Client: What is the target?

Consultant: A PrcB family protein from Actinomycetota, annotated as a protease complex subunit; this may be just one domain of it.

Client: The target sequence is MLTLLIAGRLVYTQVWGMGSERPIDWQDVTHRMGTIEFTRRVQGVYHSRASFERLVEATMPGRAPKPPPHDWAHDQIVVIALGPRSSTGYSLRILSVVERRRGIYVDAREKTPSLGESVTARVTYVYRLLSMPGKAKPVYVKLQGR

The starting minibinder, 74 residues long, is GFALVELTDAQKETLLEGGVDDEANKKTMLALAAAASPEIVSTDPDDYFYYLLNDVDDGKTTPRLFVEDKADAQ

The two are predicted to dock like this:
């Protein structure tokens, strides 16, 4: 009796468990260049070196860090920037990056300092640069927290 | 149901300021989505996921709001 139920569940799961969600080969590439001092919030996807360099130069005129080599023929960069914060203790976590039928979905969350956490009072710039394959699909970003 | 809405720069800036978890922003995003798509039928903001992004291609920036029914995201 138990064996029959286990076998039935395995067959049922194999037939039924087909989802529309797929993993995507993404990387956090934030560390590959010097600090970008985003003075405003940014949530954007960039499909070319020229468009990405234009963002960084506009952000830091005359002092933009040089982007490293990146395969713009096959990959895109998603920028998620929170703008300036008044202390340390803020971070941006990438919870998931998945491909679905309608697009690539990025779930991210801002962490604010905990009560009692020791922080240094200085301007900080919290952001992530995510590299992922370029698809004929839009990219959607959900940023939670403040 | 779902909706994809091209935002003005002002709308995107306002929504980014409070974020997608802000209750006033959820009401605004749902209102924009309902105006753009007849598939948005529920008036409960908690029935939806909300996504914001600038899509930058060849120097053209398209600010977008995507609203998706939680039931449809399964």
């Amino acid at each position: 009796m138990l064996t029959l139920l286990i076998a039935g569940r395995l067959v049922y799961t194999q037939v039924w468990g087909m989802g529309s969600e797929r993993p995507i080969d993404w990387q956090d590439v934030t560390h590959r260049m010097g600090t970008i001092e985003f003075t405003r919030r940014v949530q954007g996807v960039y499909h070319s070196r020229a468009s990405f360099e234009r963002l960084v130069e506009a952000t830091m005129p005359g002092r933009a860090p040089k982007p490293p080599p990146h395969d713009w023929a096959h990959d895109q960069i998603v920028v998620i920037a929170l703008g300036p914060r008044s202390s340390t203790g803020y971070s941006l976590r990438i919870l998931s990056v998945v491909e679905r039928r309608r697009g690539i979905y990025v779930d991210a969350r801002e962490k604010t300092p905990s009560l009692g956490e020791s922080v240094t009072a200085r301007v900080t710039y919290v952001y992530r640069l995510l590299s992922m394959p370029g698809k004929a699909k839009p990219v959607y970003v959900k940023l939670q927290g403040r | 149901g779902f909706a994809l809405v091209e935002l003005t720069d002002a709308q995107k800036e306002t929504l980014l300021e409070g974020g997608v978890d802000d209750e006033a922003n959820k009401k605004t995003m749902l209102a924009l989505a309902a105006a753009a798509s007849p598939e948005i039928v529920s008036t409960d903001p908690d029935d939806y996921f909300y996504y914001l992004l600038n899509d930058v291609d060849d120097g053209k920036t398209t600010p977008r709001l995507f609203v998706e029914d939680k039931a449809d995201a399964q």

Where is the site?

Consultant: Mainly on two target strands, around V42 to Y46 and V139 to R146, with R100, Y105 and neighboring loops. All structures and effects here come from computation, with nothing measured experimentally.

Client: What about V20→I, in a binder loop? The starting design has no reliable pose, so the valine has no known partners.

Consultant: It is predicted to strengthen binding and becomes the incumbent, the design to beat. I20 rests against target K142 and L143, so its extra carbon probably helps it reach their nonpolar surfaces.

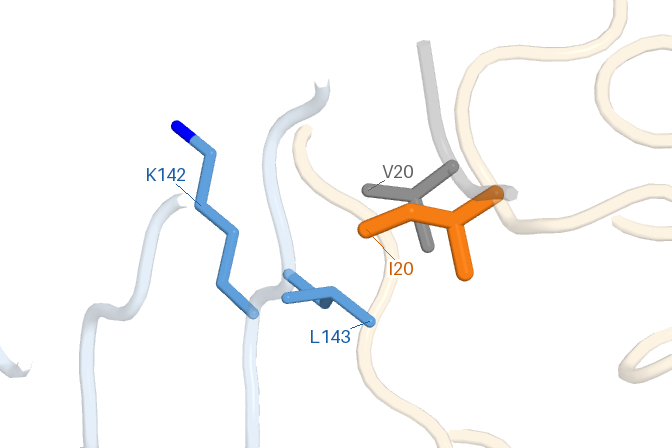
V20→I beside target K142 and L143, with the old side chain gray, the new one orange and target residues blue. Each close-up shows one of several predicted models, with close polar atoms joined by dashes; a bond that most other predictions lack is treated as absent in the text.

Client: And D55→H? That aspartate, on the binder's second strand, hydrogen-bonds to target H47.

Consultant: Predicted affinity is lower, and the candidate has no dependable pose. A small, negative acceptor may suit H47 better than another imidazole ring.

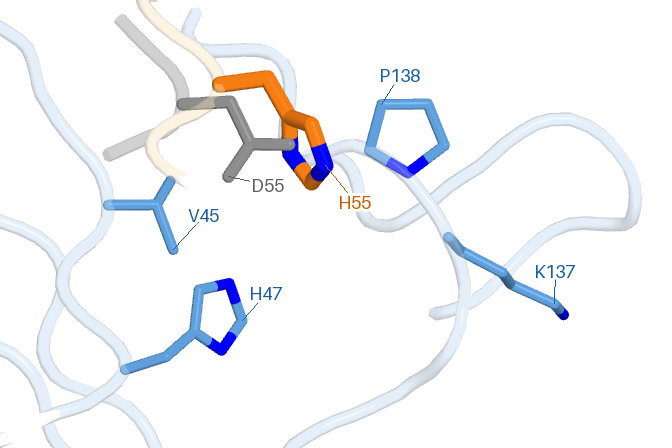
D55→H with target V45, H47, K137 and P138.

Client: Take F2→W + L52→T + A73→E. First-strand F2 lies against target R102, second-strand L52 bonds through its backbone to target Q43 and V141, and loop residue A73 grazes target R100.

Consultant: Together they are expected to reduce affinity sharply. No convincing complex emerges, and the blame cannot be divided among the three.

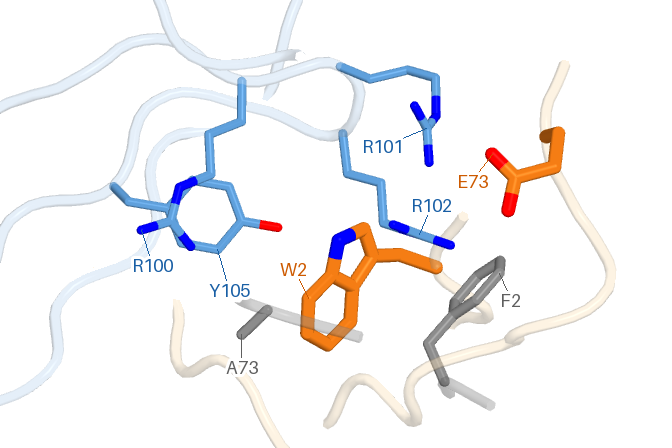
F2→W and A73→E laid onto the earlier pose, near target R100, R101, R102 and Y105.

Client: How about L53→A + F66→M + D69→S? Second-strand L53 touches target Q43, G44, V45 and V139. On the third strand, F66 meets target R102, Y105 and Y140, while D69 has no steady partner.

Consultant: This candidate is predicted to bind far more tightly, and all three substitutions carry forward. A53 touches target Y140, M66 keeps Y105 and Y140, and S69 stays free. Binder N54 now leans on target G44 and trades its backbone pairing with Q43 for a side-chain bond to that residue's backbone. Less bulk may let the strands seat better, though no single substitution can take the credit.

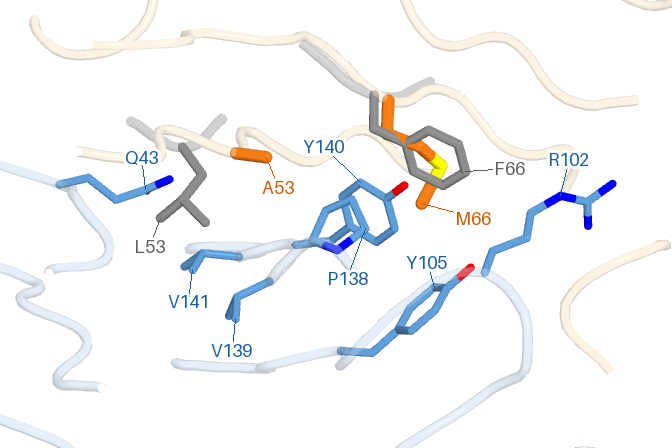
L53→A and F66→M among target Q43, R102, Y105 and P138 to V141.

Client: What does Y51→E do? This second-strand tyrosine nestles against target Y105, Y140, V141 and K142.

Consultant: It is predicted to weaken binding greatly. The pose shifts, leaving E51 against target P138 and Y140. Binder E13 loses its salt bridge to target R40, and binder L16 and L52 lose backbone hydrogen bonds to target R41 and Q43. A carboxylate probably cannot replace a broad ring on this largely nonpolar patch.

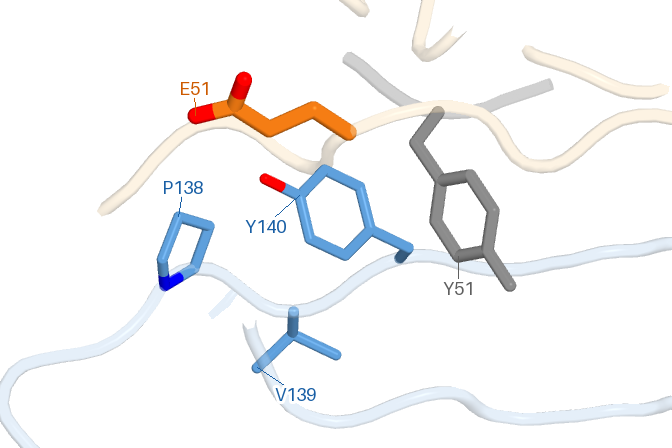
Y51→E near target P138, V139 and Y140, with the old binder laid onto the new pose.

Client: And M66→Y, where the methionine touches target Y105 and Y140?

Consultant: Predicted affinity is much lower. Y66 touches the same tyrosines, binder E68 gains a salt bridge to target R100, and binder N54 leaves target G44. Those contacts hardly explain the drop; perhaps a flexible chain fits here better than a rigid ring.

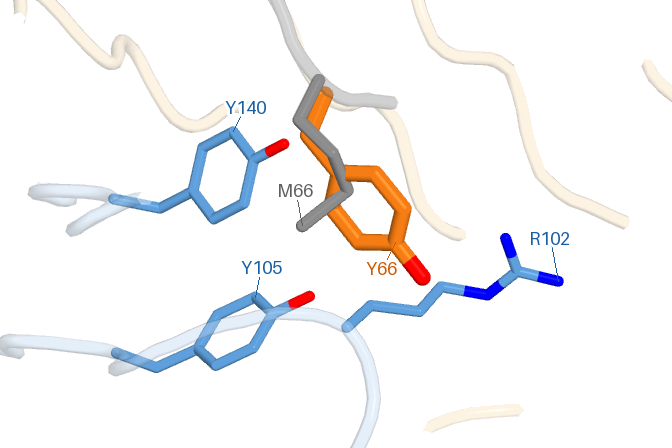
M66→Y with target R102, Y105 and Y140.

Client: What of Y50→Q? That second-strand tyrosine only brushes target V141 and K142.

Consultant: The candidate is predicted to bind much more weakly and has no trustworthy pose. So little contact cannot account for that; the ring may instead support the binder's own fold.

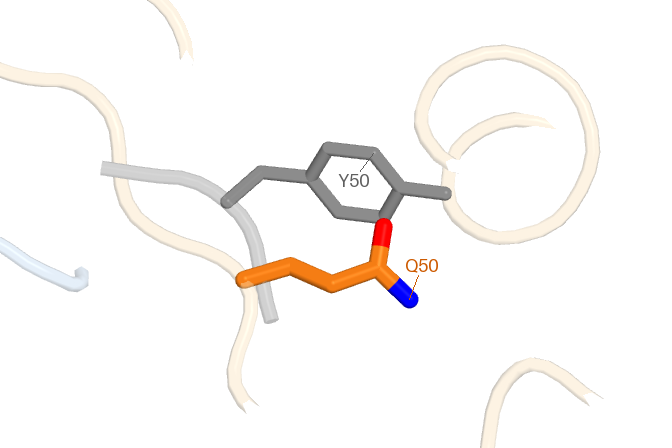
Y50→Q, with no target residue close enough to draw.

Client: Consider F2→S + A53→V + D57→E. F2 rests on target R102, A53 on target Y140, and second-strand D57 on target H47.

Consultant: A large fall in affinity is expected. S2 hydrogen-bonds to R102, V53 meets target G44 and V141, and E57 stays on H47. Binder E68 pairs with target R100, but binder N54 and M66 lose target G44 and Y105, respectively. Branched valine might crowd the strands, though this candidate doesn't isolate it.

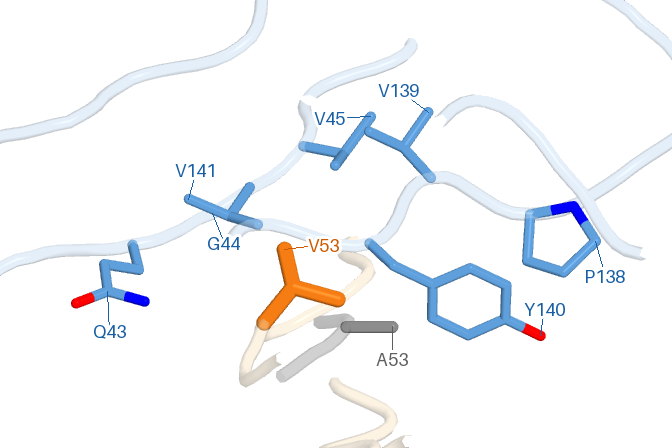
A53→V amid target Q43 to V45 and P138 to V141.

Client: And L4→W? The first-strand leucine contacts target Y140.

Consultant: Predicted affinity is about the same, so the incumbent stays. W4 also contacts Y140, while binder A53 leaves it and binder N54 returns to backbone pairing with target Q43. The larger ring seems to fit without adding anything.

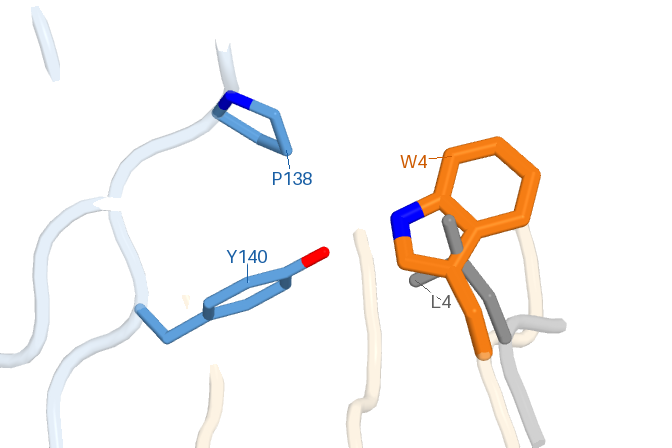
L4→W beside target P138 and Y140.

Client: What about F2→N, replacing the ring that lies on target R102?

Consultant: Binding is predicted to change little. N2 hardly reaches R102, binder M66 loses target Y105, and binder E68 gains a salt bridge to target R100. The ring appears dispensable.

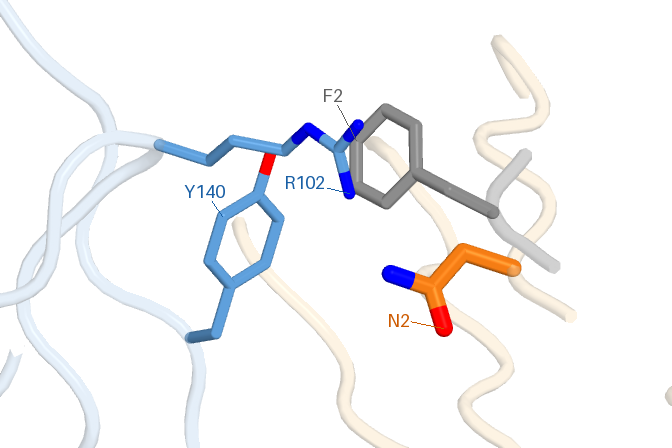
F2→N near target R102 and Y140.

Client: Take Y51→E + N54→D + R64→H. Y51 sits in its patch around target Y105 and Y140, N54 touches target G44 and hydrogen-bonds to the Q43 and V45 backbones, and third-strand R64 meets target P138.

Consultant: The set is predicted to weaken binding severely, with no credible pose. Y51→E is damaging alone and could suffice, so we learn little about the other two.

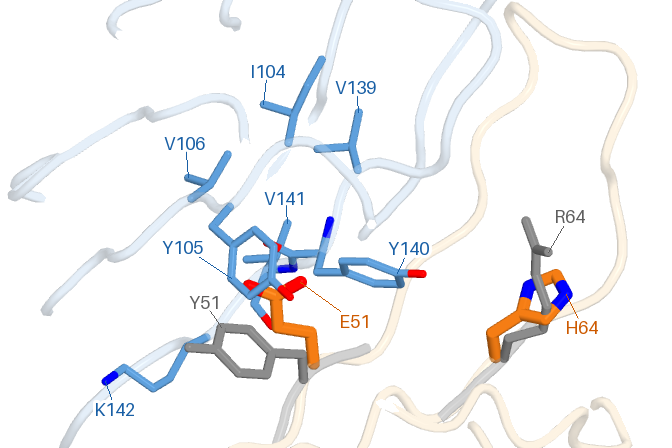
Y51→E and R64→H laid onto the earlier pose, near target I104 to V106 and V139 to K142.

Client: And Y51→K, at that same contact with target Y105 and Y140 to K142?

Consultant: Predicted affinity is far lower, and the pose becomes uncertain. Since either charge fares badly, the missing aromatic surface is the likely cause.

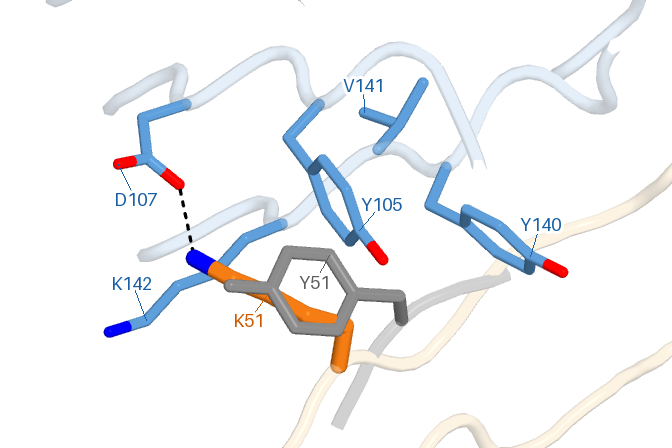
Y51→K with target Y105, D107 and Y140 to K142.

Client: What does D57→E do alone, where the aspartate lies against target H47?

Consultant: It is expected to leave affinity essentially unchanged, although E57 only skims H47. With position 2 also tolerating asparagine, suspicion in the earlier F2→S + A53→V + D57→E candidate falls on the valine, without proof.

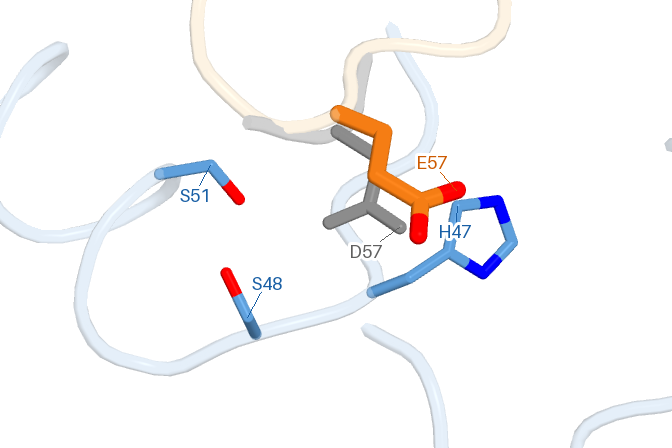
D57→E near target H47, S48 and S51.

Client: How about V41→T, in a binder loop with no lasting target contact?

Consultant: It is expected to enhance affinity and joins the incumbent. T41 has no steady partner either. Binder A53 moves from target Y140 to V141, and binder N54 pairs backbones with target Q43, giving up its side-chain bond and its G44 contact. Any benefit seems indirect, and the contacts leave its cause unclear.

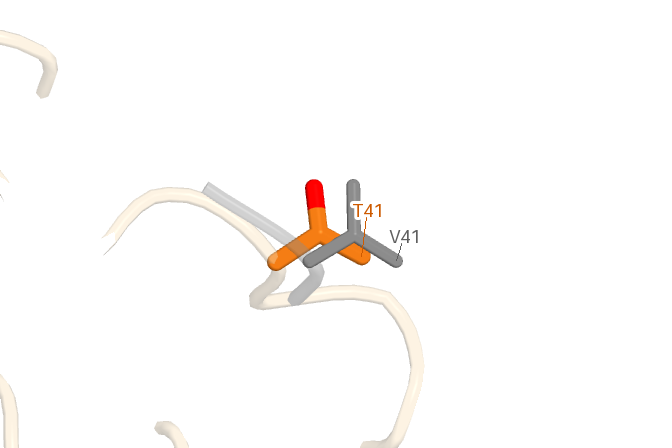
V41→T, with no target residue near enough to show.

Client: Consider F2→L + E13→D + L16→F. F2 touches target R102. In the first helix, E13 forms a salt bridge with target R40, while L16 touches target Q43 and bonds through its backbone to target R41.

Consultant: This candidate is predicted to bind about as tightly, and is not kept. L2 and F16 preserve the old contacts, but the shorter D13 loses R40. Binder R64 gains target P138 and Y140, while binder A53 and E68 lose target V141 and Y105, respectively. Gains and losses may cancel.

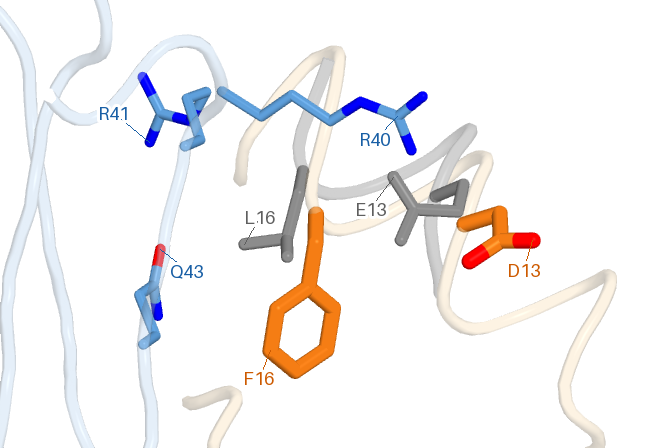
L16→F and E13→D beside target R40, R41 and Q43.

Client: And K12→F? That first-helix lysine has no consistent target partner.

Consultant: Predicted affinity is higher, making this the incumbent. F12 just grazes target Q43, and binder L16 gains contact with target V42. The ring may help settle the helix against the target strand.

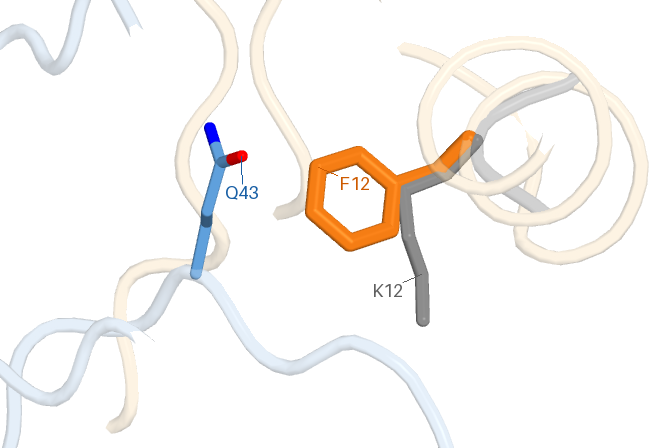
K12→F near target Q43.

Client: What of L16→E + E17→R + N54→R? L16 lies along target R41 to Q43, its helix neighbor E17 brushes R41, and N54 pairs backbones with target Q43 and V45.

Consultant: No real change in affinity is predicted, so the incumbent stands. E16 forms a salt bridge with target R40 and hydrogen-bonds to R41 and Q43, while R17 still only brushes R41. Binder R54 keeps the backbone pairing but brings positive charge near target R40, possibly offsetting the new attraction.

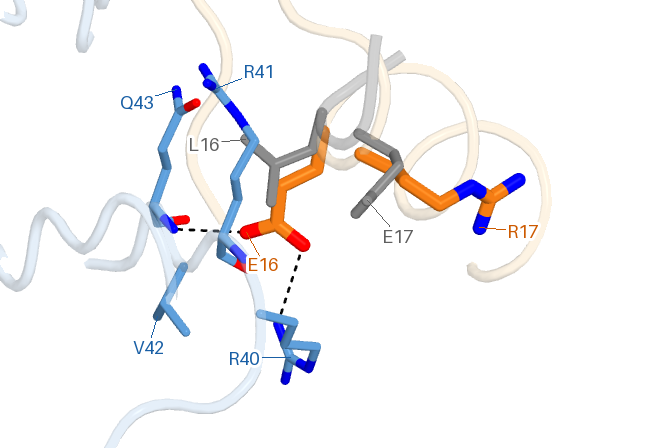
L16→E and E17→R with target R40 to Q43.

Client: And V56→T? This second-strand valine rests on target Y46 and pairs backbones with target V45 and H47.

Consultant: Binding is predicted to stay much as it is, and valine remains. T56 keeps Y46 and V45 but loses the H47 bond. Its similar branched shape probably serves nearly as well.

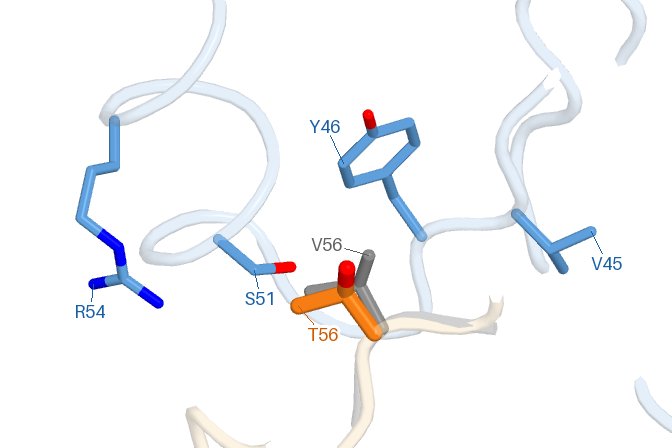
V56→T among target V45, Y46, S51 and R54.

Client: What about F12→I, where the ring lightly touches target Q43?

Consultant: It is expected to reduce affinity substantially. I12 has no steady contact. Binder L16 loses target V42 but gains a backbone bond to R41, binder A53 returns to target Y140, and binder N54 swaps backbone pairing with target Q43 for a side-chain bond. Hydrophobicity alone seems insufficient; the ring's reach may matter, or isoleucine may suit the helix poorly.

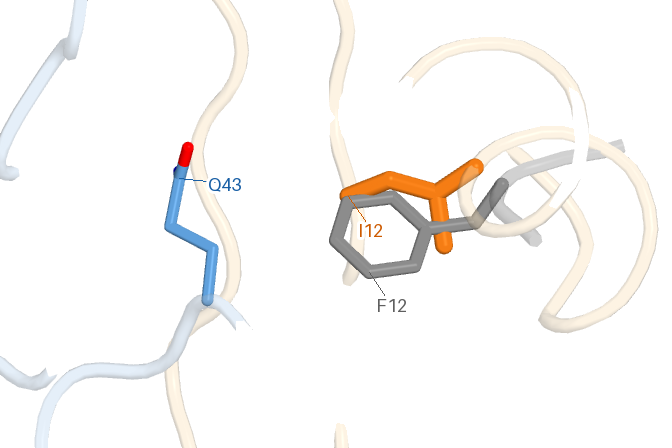
F12→I near target Q43.

Client: Which design comes out best overall?

Consultant: The one carrying K12→F + V20→I + V41→T + L53→A + F66→M + D69→S. It has a confidently modelled interface and is predicted to bind far more tightly than the start.

Its sequence is GFALVELTDAQFETLLEGGIDDEANKKTMLALAAAASPEITSTDPDDYFYYLANDVDDGKTTPRLMVESKADAQ

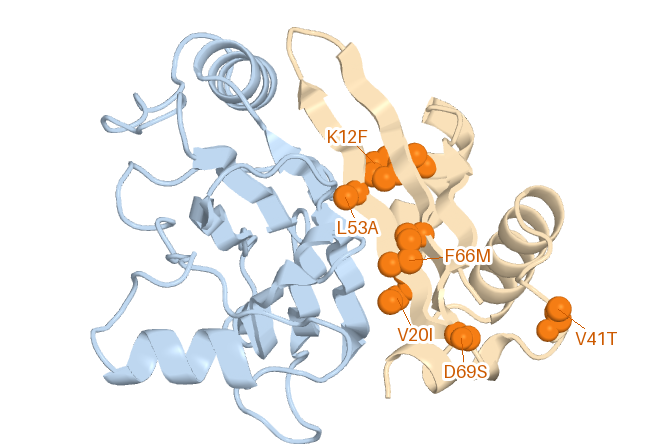
The whole final complex, target pale blue and binder pale orange, with side chains that differ from the start as orange spheres.

Client: So what does this target want from a binder?

Consultant: The predictions favor a strand that pairs backbones with the target: binder L52 with V141, N54 with Q43 and V45, and V56 with V45 and H47. Along it, they favor aromatic Y51 against target Y105 and Y140 to K142, tyrosine at 50, aspartate at 55 facing target H47, and probably a small residue at 53.

Around that strand, they favor flexible M66 on target Y105 and Y140, nonpolar I20 on target K142 and L143, a ring at 12 near target Q43, and threonine at 41, away from the interface. Binder positions 2, 4, 56 and 57 tolerate some change. The predictions argue against either charge at 51, glutamine at 50, histidine at 55, tyrosine at 66 and isoleucine at 12, and a new salt bridge is no guarantee of higher predicted affinity.